How does a protein grip a surface where exposed leucines, valines and prolines lie among acidic side chains and backbone groups that need hydrogen bonds? It has to cover the greasy parts without leaving polar atoms cut off from both water and a partner. That is the problem posed by the PRC barrel domain of ribosome maturation factor RimM from Moorella thermoacetica, and the binder here is a 122-residue nanobody. Every structure and binding outcome described below comes from computational prediction, not from measurement.

Target sequence: EGHYYIYQLLGSRVYTTGGEFLGILRDILATGANDVYVVRNEDAGEILIPALKTVVRQVDLARKEIRVELPPGL

Starting nanobody: QVQLVETGGGLVQPGGSLRLSCTASGFTIIDSIMYWVRQAPGKGLEWLSGIIVVIDYKSYARSVKGRFTISRDNAKNTLYLQMNSLQPDDTAVYFCVKPNDDAVDYDGDLYWGQGTQVTVSS

Predicted structure:
């Protein structure tokens, strides 16, 4: 569980666990440590979300939805 | 041991500029995503900017885009935030932040610096 190919995730709608829409997943980029989701929102711009187990809470491939719990300040 | 130390804050007049620095130890910043976050008096935390260091990919909150620039010096293991056109509502404590890539629960999923105070006042 939790292992997905990039093509399965791109285009997903990204929400907080509280239901706030954050944007569309446009890219998944590697660092030396963890992957980063590039989430674009027309109103807020780009949000860089670290793909940590404590952050990415749910992936629904059928609905193309991802739920994240953002750390404070992120 | 991961440590982040912010410097460069201070008092500046409206319209002025400051450059903040964040010196990292215990990891190499090139391997990480790095962020700047601020907290204004009596307010919550506000994300400002992030950088995926290895590829120099930079992102900004809409509120600071065009005024603030994130950068780094990998040889010095240091992250920067250049802040231009500062206004009184930019007054805040500014923090440098890094994800804890070993985190397994909600606690301790970010490393924070001590913060540096920026005050914009006439």
């Amino acid at each position: 569980e939790g292992h997905y190919y990039i093509y399965q995730l791109l285009g997903s709608r990204v929400y907080t666990t509280g239901g706030e829409f954050l944007g569309i997943l446009r890219d998944i980029l590697a660092t030396g440590a963890n992957d980063v989701y590039v989430v674009r929102n027309e109103d807020a711009g780009e949000i860089l979300i670290p793909a940590l187990k404590t952050v990415v809470r749910q992936v629904d491939l059928a609905r193309k939805e991802i739920r994240v719990e953002l750390p404070p300040g992120l | 041991q991961v440590q982040l130390v912010e410097t460069g804050g201070g008092l500046v007049q409206p319209g002025g500029s400051l450059r903040l620095s964040c010196t990292a130890s215990g990891f190499t910043i090139i391997d990480s995503i790095m962020y700047w976050v601020r907290q204004a008096p009596g307010k919550g935390l506000e994300w400002l900017s992030g950088i995926i260091v290895v590829i120099d990919y930079k992102s900004y909150a809409r509120s600071v885009k065009g005024r603030f620039t994130i950068s780094r010096d990998n040889a010095k293991n240091t992250l920067y935030l250049q802040m231009n056109s500062l206004q009184p509502d930019d007054t805040a404590v500014y923090f440098c932040v890094k994800p804890n890539d070993d985190a397994v629960d909600y606690d301790g999923d970010l490393y924070w610096g001590q913060g540096t105070q920026v005050t914009v006042s006439s």

Residues are numbered sequentially along each chain, without an antibody numbering scheme. In the starting model, CDR1 and CDR2 lie against target strands bearing Leu29, Val36, Glu46 and Leu48, while CDR3 and the framework reach the target's tail, Pro71 to Leu74. This design is the first reference, and any mutant that ranks above the reference replaces it.

For the I33L mutant, binding to the target probably deteriorates. In CDR1, Ile33 rests on target Val36 and Leu48, and leucine keeps both while adding Pro50. However, binder Asp31 loses its backbone hydrogen bonds to target Gly32 and Ala33, as does binder Trp47 to target Gly73. In this setting, those losses may outweigh the extra packing. The starting design remains the reference.

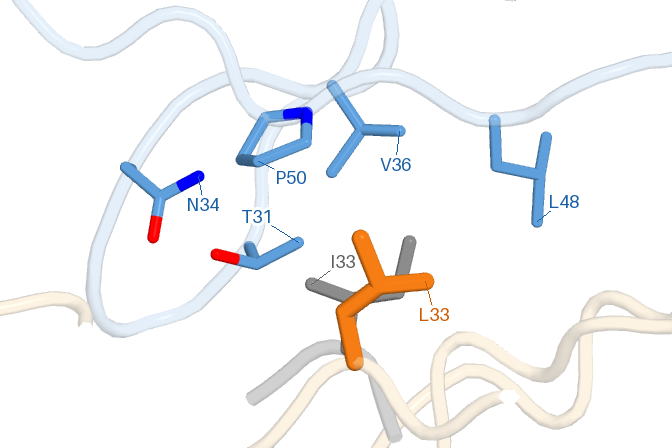
I33L, with the old side chain in gray, the new one in orange, and target residues including Val36, Leu48 and Pro50 in blue. Each close-up shows one of several predicted models, with close polar atoms joined by dashes; only those that persist from model to model count as bonds in the text.

The V54N/P99V/Y106P/L110Y mutant's affinity probably rises above that of the reference. In CDR2, Val54 only grazes the target, whereas the amide of Asn54 forms a hydrogen bond to the backbone of target Thr31. In CDR3, Val99 and Tyr110 preserve the packing on target Pro50 and Pro71 respectively, and Pro106 gives up a faint contact with target Thr54. Framework Trp47 gains target Ile47 and Leu48, although binder Asp31 again loses its bonds to Gly32 and Ala33. The new hydrogen bond is a plausible contributor, but the changes cannot be credited separately. All four are carried forward.

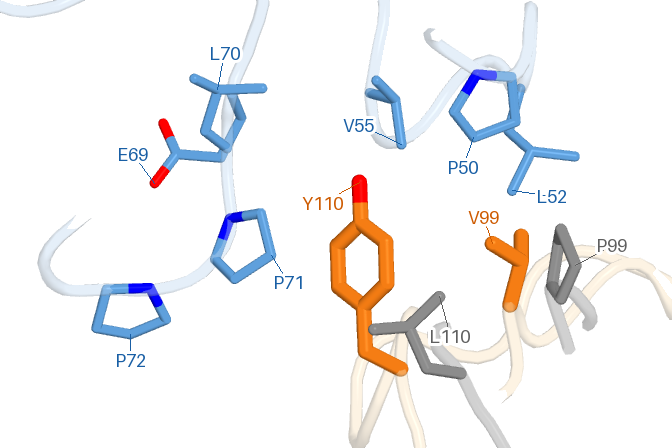
L110Y and P99V beside target residues including Pro50, Leu70 and Pro71.

The D109L mutant is predicted to lose affinity. Asp109 in CDR3 makes a hydrogen bond to target Thr54 and leans on Val55. Leucine lies against target Thr54 and Glu69 instead, but its side chain cannot accept a hydrogen bond. The threonine seems better served by a polar partner, and Asp109 stays.

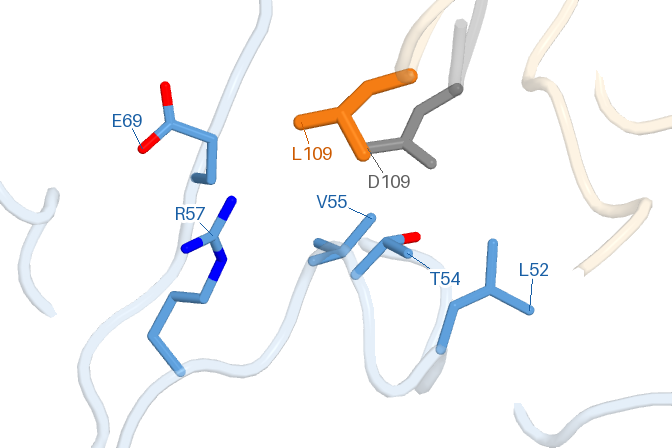
D109L near target Thr54, Val55 and Glu69.

For G108S/D109P/Y110L, the expected consequence for complex formation is a loss. Neither glycine nor serine at binder position 108 holds a steady contact, and Leu110 meets target Pro71 just as tyrosine does. Pro109 keeps the contact with target Val55 but forfeits the hydrogen bond to Thr54. This echoes D109L, though proline's backbone constraint or either accompanying change could also be responsible. None is kept.

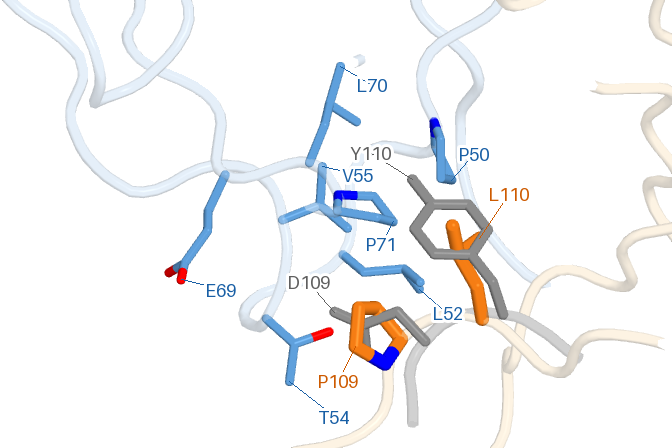
D109P and Y110L with target Thr54, Val55 and Pro71.

With S59L, predicted binding moves downward. Ser59 in CDR2 sits against target Glu46 and Leu48 and forms a hydrogen bond with the glutamate. Leucine touches both and adds target Ile47, but has no hydroxyl to offer. Placing hydrocarbon beside a carboxylate while removing its partner probably costs more than the packing returns, so serine is retained.

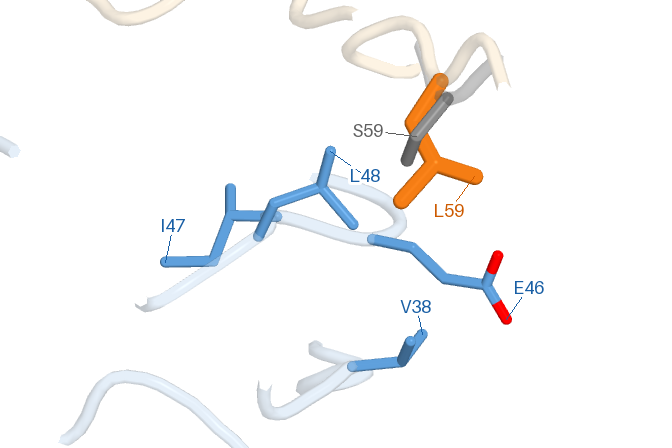
S59L next to target Val38, Glu46, Ile47 and Leu48.

I33W is predicted to make the nanobody bind far worse. Ile33 lies on target Val36 in the reference, but the mutant yields no reliable model of the complex, so its contacts cannot be read. A reasonable inference is that the indole ring is too bulky for this space. The reference stands.

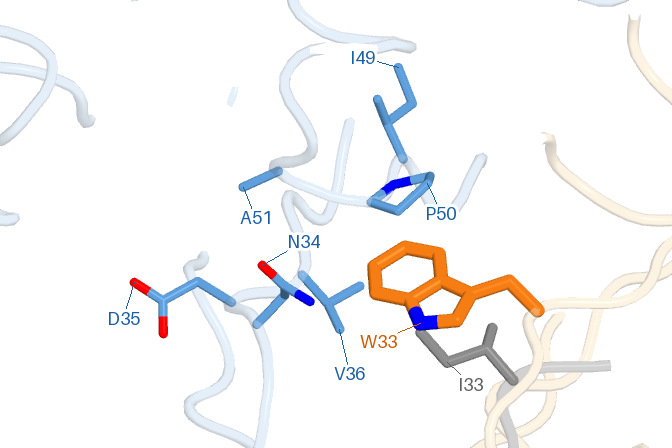
I33W with target residues including Val36, Ile49 and Pro50.

For the I52A/V53P/D101E mutant, binding probably improves by a large margin. In CDR2, Ile52 presses on target Leu29, Thr31 and Val36, which the smaller alanine merely brushes. Next door, Pro53 settles on target Thr31, where valine has no lasting contact. In CDR3, the longer Glu101 turns a marginal contact with target Leu52 into packing. A smaller residue beside a rigid proline may let CDR2 seat more comfortably, though the individual contributions are unresolved. All three changes enter the reference.

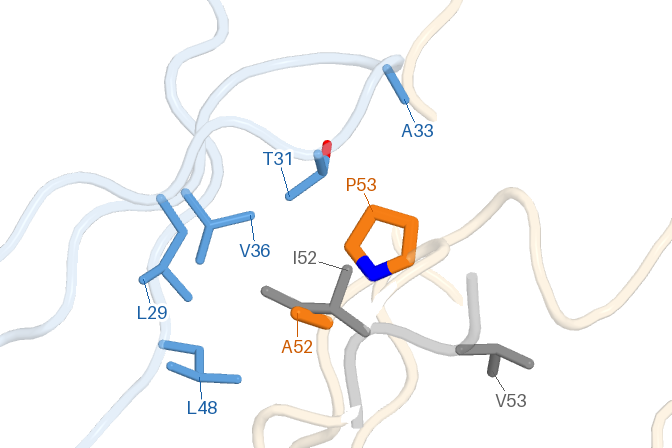
I52A and V53P alongside target Leu29, Thr31, Ala33 and Val36.

The D105N mutant's affinity probably stays level with the reference. Aspartate and asparagine at this CDR3 position both just skim target Thr54, which suggests that the charge matters little here. The reference keeps Asp105.

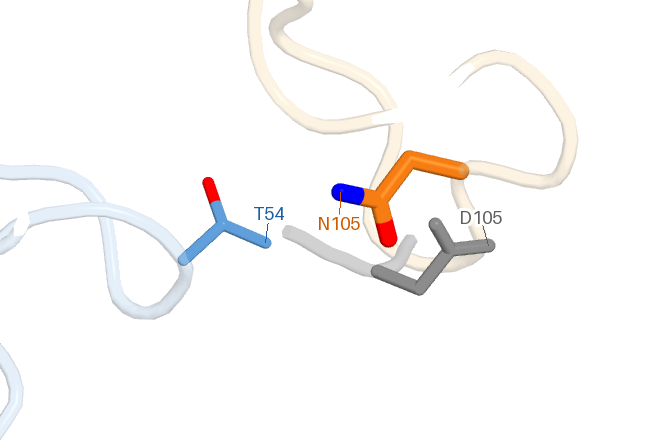
D105N and target Thr54.

The I33L/V99A/P106V/Y110F mutant is expected to keep about the same affinity as the reference. Leu33 adds target Leu48, Ala99 still meets target Pro50, and Val106 loses proline's light contacts. Phe110 also reaches Pro50, but lacks the hydroxyl with which Tyr110 now bonds to the backbone of target Glu69. A level result can hide gains and losses that cancel, so it does not show that each change is neutral. The set is not adopted.

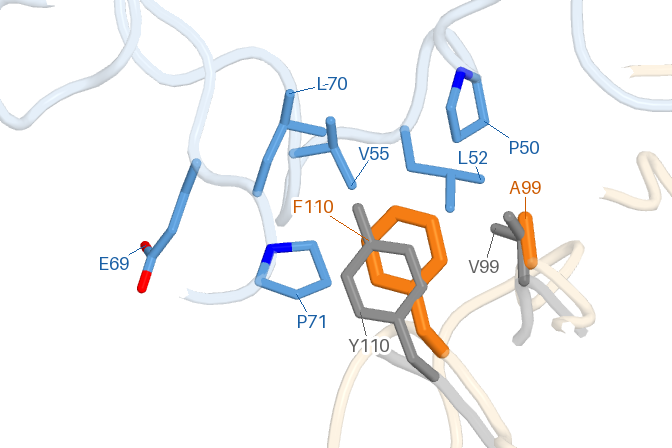
Y110F and V99A among target Pro50, Glu69, Leu70 and Pro71.

For A52T/S59H/Y110L, the computed effect on complex formation is a large loss. No dependable bound arrangement emerges, leaving only the old contacts to reason from. The changes remove the hydroxyls through which binder Ser59 and Tyr110 bond to target Glu46 and the Glu69 backbone, and put a branched side chain back at position 52. Any of these could contribute, and all are discarded.

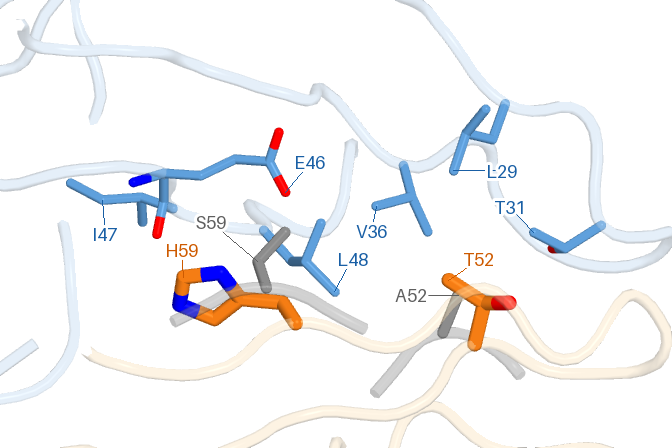
S59H and A52T with target residues including Leu29, Val36, Glu46 and Leu48.

With I33L alone, made on the current reference, predicted binding moves upward. Isoleucine here contacts target Val36 and Pro50, and leucine adds Leu48, while binder Pro53 gains target Ala33. Leucine has the same partners as in the earlier I33L mutant, which ranks below the start. This time no contact is lost, and the Asp31 bonds to target Gly32 and Ala33 are already gone. The value of a change evidently depends on its surroundings. Leu33 is carried forward.

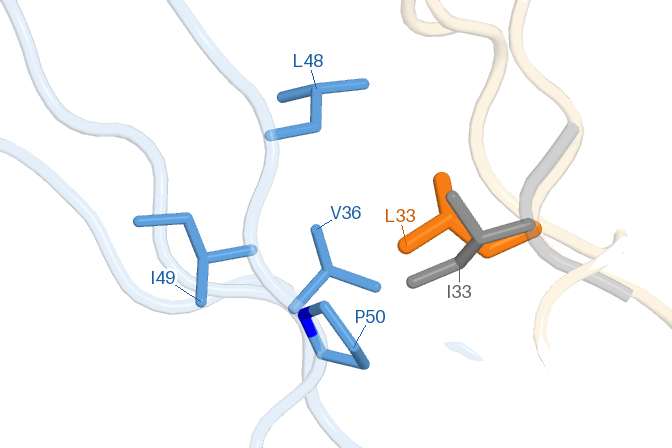
I33L against target Val36, Leu48, Ile49 and Pro50.

G108D is predicted to make the nanobody bind slightly better. Neither residue at this CDR3 position has a stable contact with the target, so direct contacts do not explain the result. Elsewhere, binder Tyr35 gains target Pro72 and binder Trp47 forms a backbone hydrogen bond with target Gly73, while some other packing is lost. An indirect effect through loop shape is possible. Asp108 joins the reference.

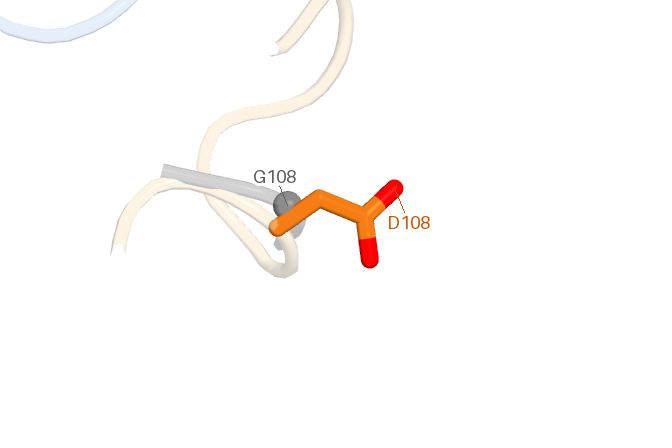
G108D, with no target residue close enough to be drawn.

For the I51V mutant, binding probably weakens. Both side chains at this CDR2 position make only glancing contact with target Leu48, yet the recently gained contacts of binder Tyr35 and Trp47 with target Pro72 and Gly73 disappear. The shorter valine may alter packing within the nanobody, although the contacts do not establish this. Ile51 stays.

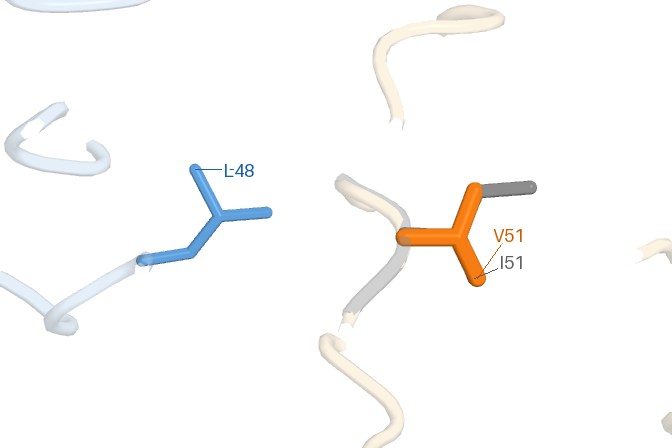
I51V and target Leu48.

The P106I mutant's affinity probably sinks below that of the reference. By now, Pro106 in CDR3 rests on target Thr54 and Glu69, and isoleucine keeps only Glu69. The same Tyr35 and Trp47 contacts with the target's tail are lost again. Proline's ring may support a useful loop shape in this design, and it is retained.

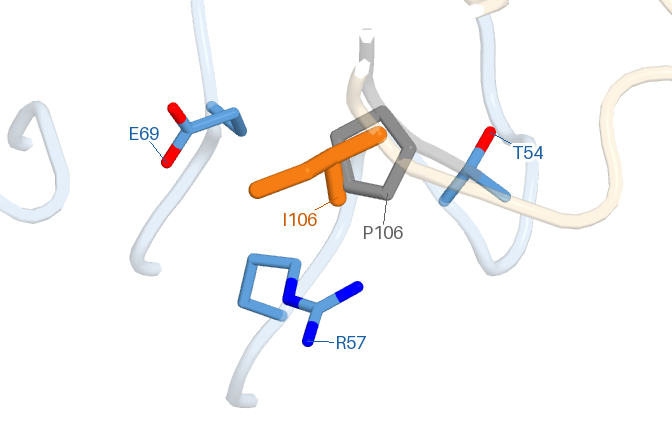
P106I near target Thr54, Arg57 and Glu69.

The best design in the series carries I33L/I52A/V53P/V54N/P99V/D101E/Y106P/G108D/L110Y. Its predicted binding is far better than that of the start, and its interface is modelled with confidence.

Final nanobody: QVQLVETGGGLVQPGGSLRLSCTASGFTIIDSLMYWVRQAPGKGLEWLSGIAPNIDYKSYARSVKGRFTISRDNAKNTLYLQMNSLQPDDTAVYFCVKVNEDAVDPDDDYYWGQGTQVTVSS

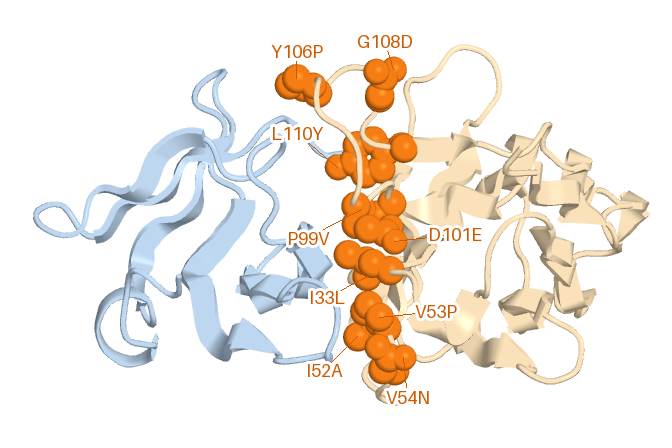
The whole final complex, with the target in pale blue, the binder in pale orange, and side chains that differ from the start as orange spheres.

Against this target, the predictions favor nonpolar cover of well-matched size over Leu29, Val36, Leu48 and Pro50. The binder supplies it through Leu33, Ile55, Tyr57 and Val99, while its aromatic Tyr35, Trp47, Tyr110 and Trp112 gather around target Pro72 to Leu74. Leucine is preferred at binder position 33 only after the other loops have changed. A small Ala52 beside Pro53 is favored as a set with Glu101, and CDR3 does well with Pro106 and, slightly, Asp108.

The predictions also favor hydrogen-bonding partners around that cover: binder Tyr57 and Ser59 for target Glu46, binder Asp109 for target Thr54, and binder Tyr35, Asn54, Tyr60 and Arg62 for the target's backbone. They argue against tryptophan at binder position 33, shortening Ile51, and trading the polar side chains at 59 or 109 for hydrocarbon, even where the replacement touches more of the target.